# Substitutions at the interface between a minibinder and a Triplophysa C2 domain-containing protein

The starting design is an 86-residue minibinder directed at a C2 domain-containing protein from Triplophysa. All structures and binding changes described here are computational predictions, not experimental observations.

Target sequence: MAFLYDVRLAFLVMLMLAQHLELTSAGVRVTGLRAENLSGADPSGNQADAYVKVNCNGVFRSMTEHRTDTDDPQWSAEFIIKNCEVGDTLALEVWDKDLIFDDHLYTCIIELKSGSYRITCPNKYYGTLYFDYIMF

Starting design: VSEREKIIRMMLKIAYLFAIYKEEYQKKQKEAREFAEYVSKKAENNDYDDDDEDDKKFQKLFEEAQYLKKILISLFFIFLSLAAAA

Two binder helices form most of the interface. Helix 1 crosses the target strand from Asp103 to Tyr106 and reaches the loop carrying Lys124, Tyr125 and Tyr126. Helix 2 runs from that loop past target Ala41, Asp42 and Pro43 to the loop spanning Asp98 to Phe101. Each mutant is compared with the parent sequence, the best design up to that point.

## The target strand and flanking loops

Y25L/A36Q replaces Tyr25, which contacts target Phe101 and hydrogen-bonds to Asp103, and Ala36, which rests on target Tyr125 and Tyr126. The mutant behaves in the model as a severely compromised binder, with no reliable placement. Glutamine may crowd the tyrosines, although Y25L could also be responsible.

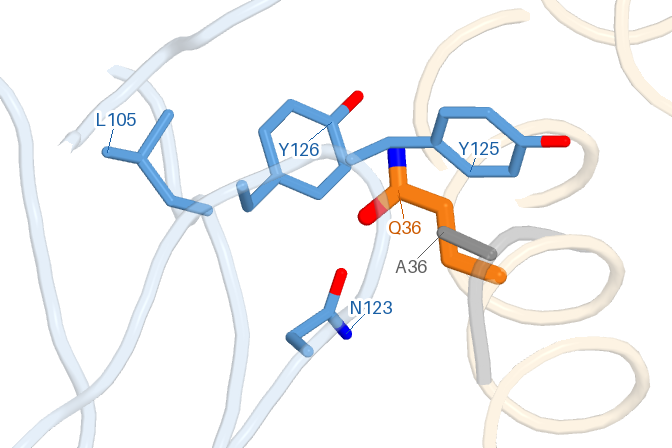
A36Q, overlaid on the parent pose near target Tyr125 and Tyr126, with the old side chain gray, the new one orange and target residues blue. Each close-up shows one of several predicted models, with close polar atoms joined by dashes; the description keeps to bonds found in a majority of the models.

L12I/F62A changes Leu12, which has no stable target contact, and Phe62, which covers target Ala41, Asp42 and Pro43. The mutant is expected to roughly equal the parent in binding. Ala62 retains only Pro43, and binder Asp50 loses its salt bridge to target Lys124, suggesting that neither the ring nor that bridge is essential.

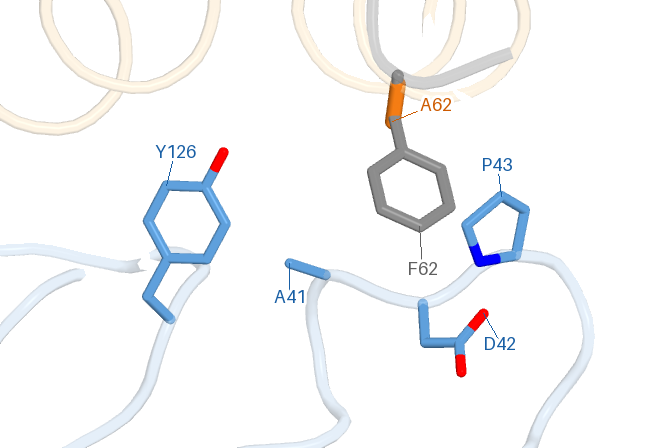
F62A beside target Ala41, Asp42 and Pro43.

A32G/R33I alters Ala32, which grazes target Tyr126, and Arg33, which lies along target His104 to Tyr106 and hydrogen-bonds to the His104 backbone. The pair is predicted to loosen binding. Ile33 gains Tyr126 but loses Tyr106 and the hydrogen bond, and the Asp50 bridge disappears. Glycine may also destabilize the helix.

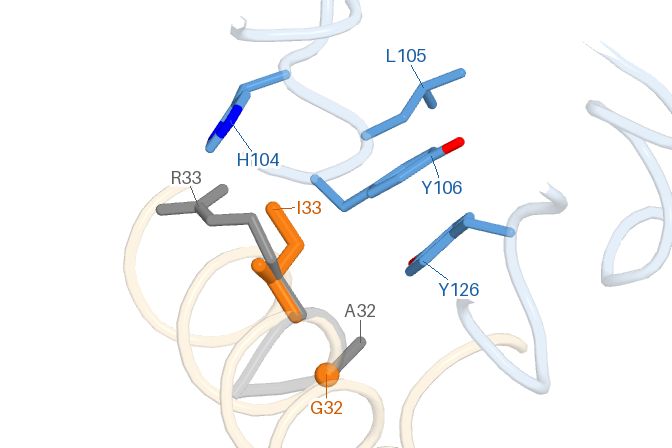
R33I and A32G near target His104, Leu105, Tyr106 and Tyr126.

## Around target Lys124 and Asp42

V39I/S40D/F76M changes Val39, against target Lys124 and Tyr125; Ser40, hydrogen-bonded to the Lys124 backbone; and Phe76, against target Ile100. Together, these appear in the model to disfavor binding. Asp40 adds a hydrogen bond to target Asn123 and Met76 still meets Ile100, but Ile39 loses Lys124, perhaps fitting less well than valine.

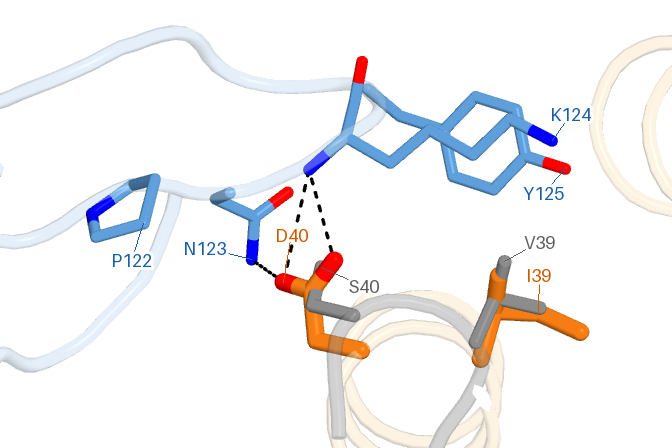
S40D and V39I beside target Asn123, Lys124 and Tyr125.

V39L/D50W/F58S replaces Val39, the Lys124-bridging Asp50, and Phe58, which sits against target Ala41, Tyr125 and Tyr126. The computed effect is a sharp reduction in binding, with no dependable complex. Loss of aromatic packing at position 58 is a plausible cause.

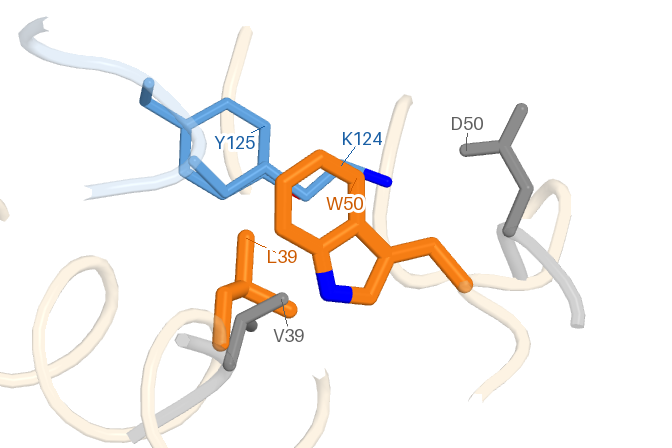
D50W and V39L, overlaid on the parent pose near target Lys124 and Tyr125.

V39I/F62Y enlarges Val39, on target Lys124 and Tyr125, and adds a hydroxyl to the ring over target Asp42. This mutant is modelled as a poorer binder. Tyr62 hydrogen-bonds to Asp42 and binder Arg33 gains a bond to target His104, but binder Asp55 loses its backbone hydrogen bond with target Tyr125. The larger Ile39 may disturb the fit there.

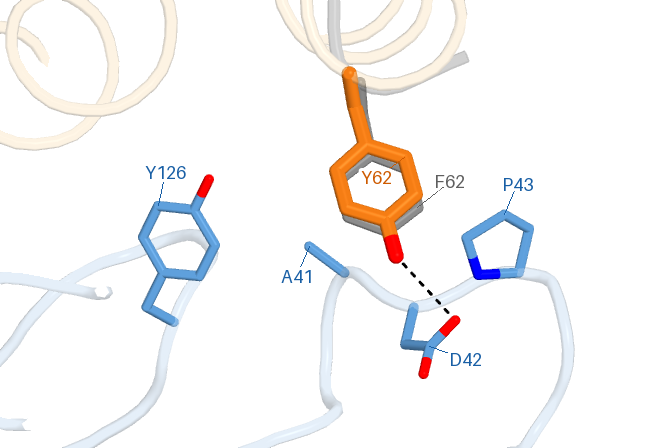
F62Y near target Ala41, Asp42 and Pro43.

D55E/F62Y/K69L/F76I alters the rings at 62 and 76, along with Asp55, bonded to target Lys124 and Tyr125, and Lys69, salt-bridged to target Asp98 and Asp103. Binding is expected to fall far short of the parent, and no credible pose emerges. Leucine cannot pair with the aspartates, which may explain part of the loss.

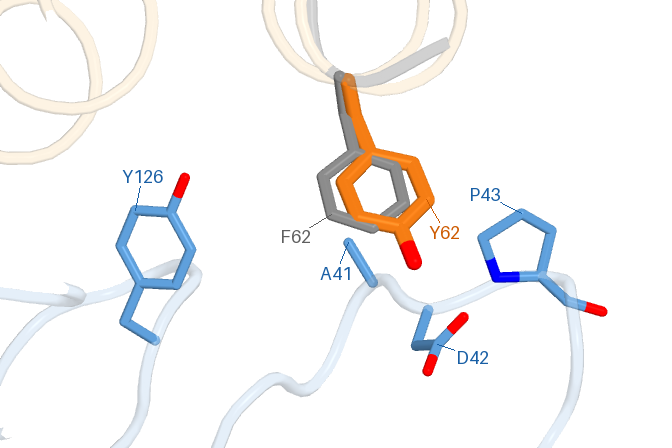
F62Y, overlaid on the parent pose near target Asp42 and Pro43.

S40T/F62Y/Q66W changes Ser40 at the target Lys124 backbone, Phe62 over Asp42, and Gln66, which lacks a stable contact. Engineered into the parent, these substitutions are predicted to tighten binding, and the mutant becomes the parent sequence. Thr40 keeps the hydrogen bond and adds packing on target Asn123, a possible source of the gain. Tyr62 contacts only Asp42, and Trp66 has no steady partner. Binder Asp50 and Asp55 lose their Lys124 bridges and Arg33 loses Tyr106, so the contacts explain the result only partly.

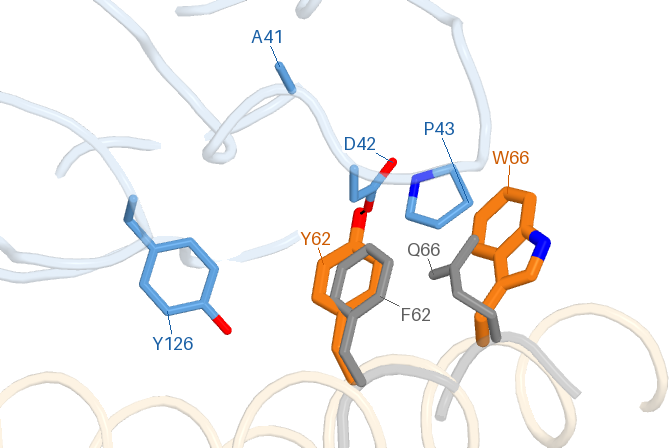
F62Y and Q66W near target Ala41, Asp42 and Pro43.

## The target tyrosines and the Asp98–Phe101 loop

D54L/F58Y/K69R replaces Asp54, whose backbone bonds to target Tyr125; Phe58, on Tyr125 and Tyr126; and Lys69, between target Asp98 and Asp103. As a set, these appear to strongly disfavor modelled binding, leaving the placement uncertain. Ring and charge are both retained, so exact shape may matter, unless D54L is the cause.

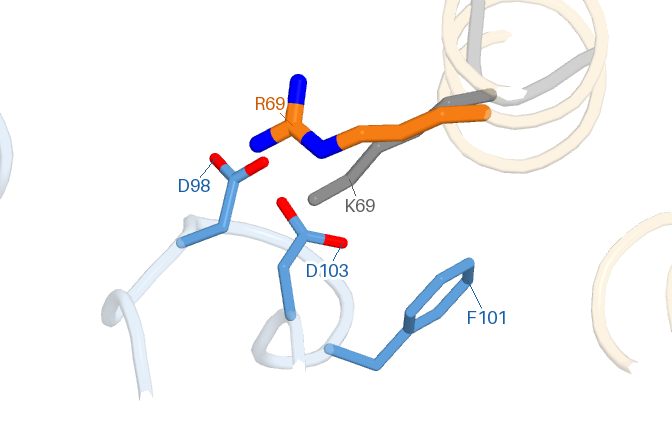
K69R, overlaid on the parent pose near target Asp98, Phe101 and Asp103.

F18V/T40W/E44W/L72I changes Phe18 and Leu72, on target Ile100 and Phe101 respectively; Thr40, on target Asn123 and Lys124; and Glu44, which brushes target Pro122. The predicted result is much weaker binding, without a reliable pose. Tryptophan may be too large at position 40, while valine offers Ile100 less surface.

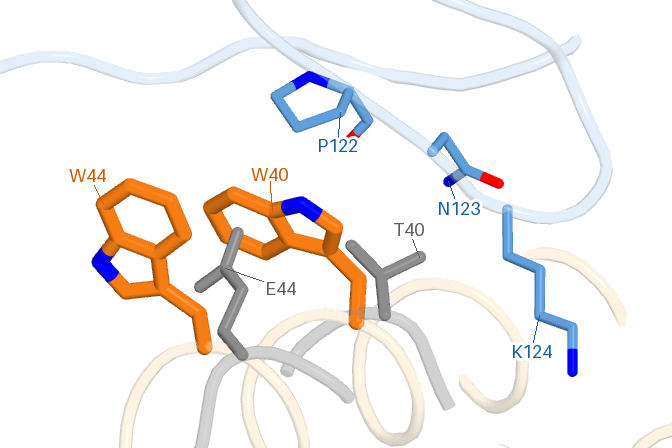
T40W and E44W near target Pro122, Asn123 and Lys124.

A32N/Q59E/K69P/I73F alters Ala32 near target Tyr126, the non-contacting Gln59, the salt-bridging Lys69, and Ile73 on target Ile100. The mutant is computed to be a greatly impaired binder with no settled position. Proline removes the charge at 69 and probably distorts helix 2.

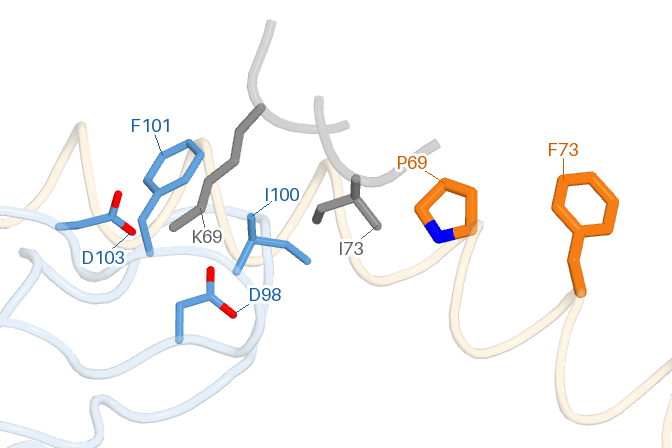
K69P and I73F, overlaid on the parent pose near target Asp98, Ile100, Phe101 and Asp103.

Y62A/E63N/I73T changes Tyr62 on target Asp42, the non-contacting Glu63, and Ile73 on target Ile100. Binding is expected to about match the parent, which is retained. Ala62 and Asn63 only skim target Ala41 and Pro43, and Thr73 still meets Ile100. Binder Trp66 now hydrogen-bonds to Asp42, possibly offsetting the missing ring.

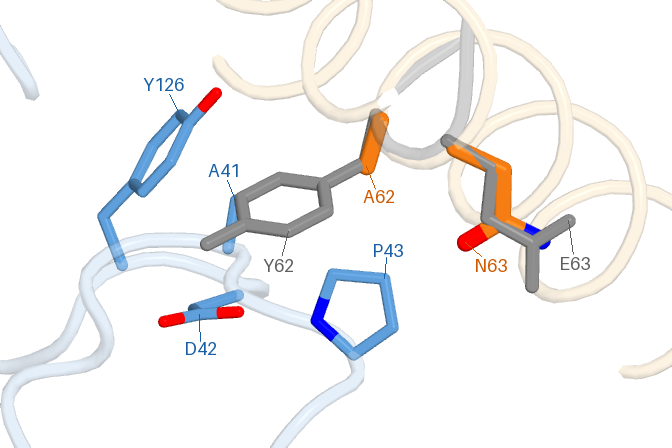
Y62A and E63N near target Ala41, Asp42 and Pro43.

F58L/I73V/F76L shrinks Phe58, on the target tyrosines, and Ile73 and Phe76, both on target Ile100. The combination is predicted to loosen binding greatly and yields no trustworthy complex. Thinning two hydrophobic patches at once probably costs too much packing.

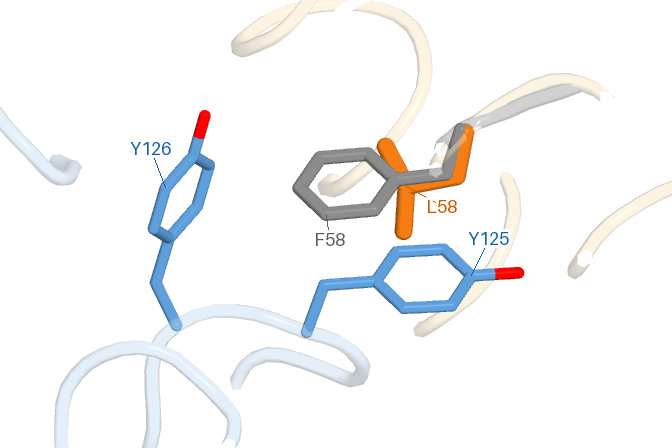
F58L, overlaid on the parent pose near target Tyr125 and Tyr126.

## Around target Asp103 and His104

Q29S/R33V/F58H replaces Gln29, which lightly touches target Asp103, His104 and Tyr126; Arg33, on target His104 and Leu105; and Phe58, on the tyrosines. Jointly, these appear to weigh heavily against predicted binding. Ser29 has no stable contact, and binder Phe18 leaves target Ile100. Val33 keeps its partners, as does His58, which adds a hydrogen bond to Tyr126. The contacts do not readily explain so large a loss.

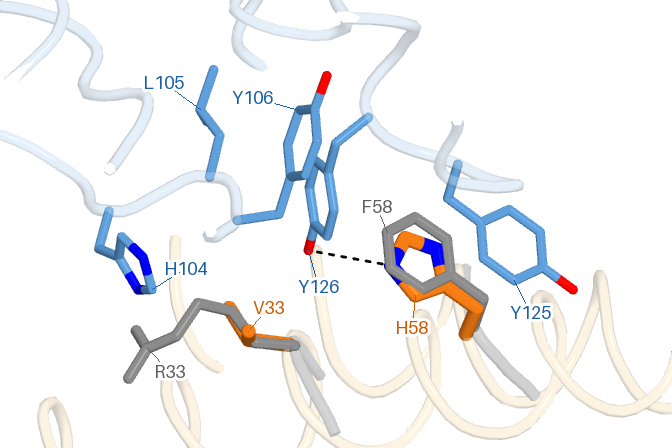
R33V and F58H near target His104, Leu105, Tyr125 and Tyr126.

Y25H/Q29N shortens Tyr25, which contacts target Phe101 and hydrogen-bonds to Asp103, and the lightly engaged Gln29. The pair boosts computed binding and is carried into the parent sequence. His25 keeps only Phe101, and Asn29 grazes target His104. The Asp103 hydrogen bond thus seems dispensable, but the contacts offer no clear reason for the gain.

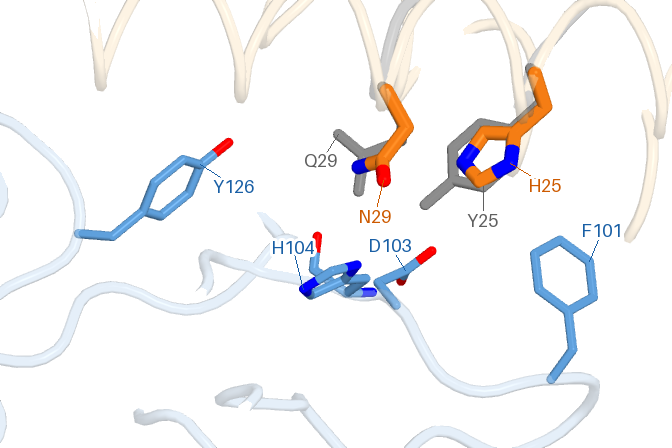
Y25H and Q29N near target Phe101, Asp103 and His104.

N29M/A43E/N46G/Y62A changes Asn29 near target His104, the non-contacting Ala43 and Asn46, and Tyr62. In this parent, Tyr62 bonds to the target Gly40 backbone and contacts Ala41, Pro43 and Tyr126. The mutant behaves in the model as an improved binder and becomes the parent sequence. Met29 meets target Asp103, Glu43 forms a salt bridge with target Lys124, and Gly46 remains unengaged. Ala62 makes little contact, while binder Glu63 reaches Pro43 and Trp66 hydrogen-bonds to Asp42. The new charge pair and packing may both contribute.

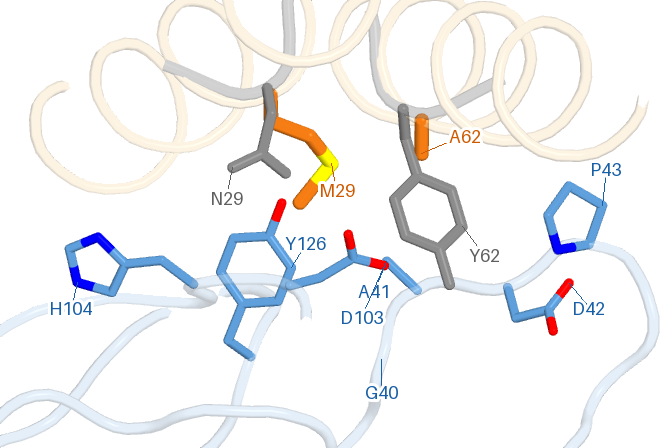
Y62A and N29M near target Gly40, Asp42, Pro43 and Asp103.

H25F/D54W/F58T/E63D replaces His25 on target Phe101, Asp54 at Tyr125, Phe58 on Ala41 and the tyrosines, and Glu63 on Pro43. The mutant is expected to bind far less well than the parent, and no convincing pose is found. Removal of the Phe58 ring is again a likely contributor.

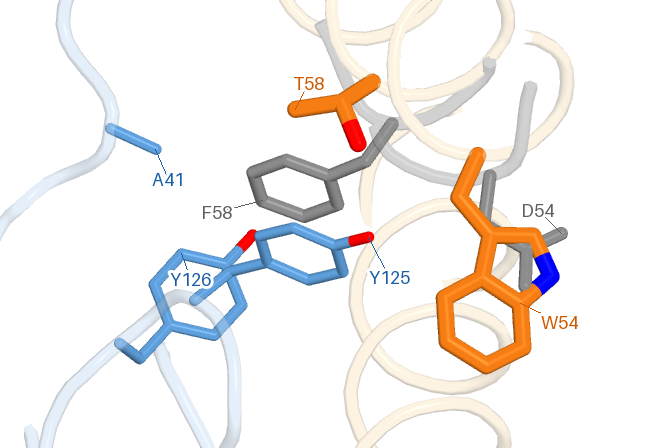
F58T and D54W, overlaid on the parent pose near target Ala41, Tyr125 and Tyr126.

## The resulting interface

The best design carries Y25H/Q29M/S40T/A43E/N46G/F62A/Q66W. It is predicted to bind far better than the starting design, with a confidently modelled interface.

Final design: VSEREKIIRMMLKIAYLFAIYKEEHQKKMKEAREFAEYVTKKEENGDYDDDDEDDKKFQKLAEEAWYLKKILISLFFIFLSLAAAA

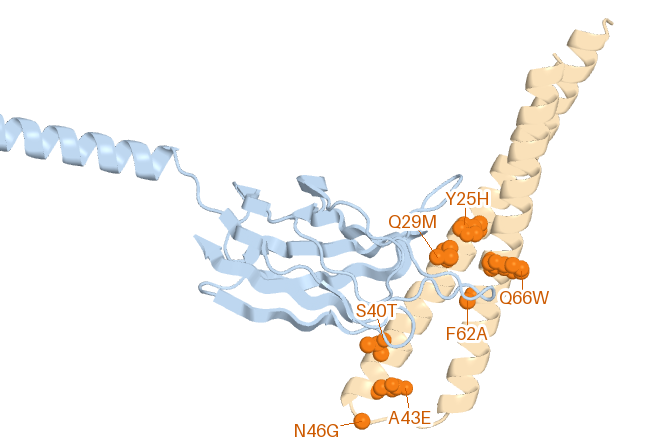
The final complex, with the target pale blue, the binder pale orange and side chains that differ from the start as orange spheres.

Because every mutant combines substitutions, individual preferences remain inferences. The predictions favor phenylalanine at binder position 58 against target Tyr125 and Tyr126, and lysine at 69 between target Asp98 and Asp103. Every mutant altering either has much weaker predicted binding. They also favor hydrophobic cover of target Leu99 to Phe101 by binder Phe18, Leu72, Ile73, Phe76 and Phe77, with His25 on Phe101. Binder Met29 and Arg33 line the target strand.

At the target Lys124 loop, the favored binder residues are compact at 36, 39 and 40 (alanine, valine and threonine), with glutamate at 43 for the lysine and aspartates at 54 and 55 bonding to Tyr125. Position 62 tolerates alanine, with Trp66 reaching target Asp42. The predictions argue against added bulk at 36 and 39, tryptophan at 40, glycine or proline within the contacting helices, and trading hydrophobic packing for extra hydrogen bonds.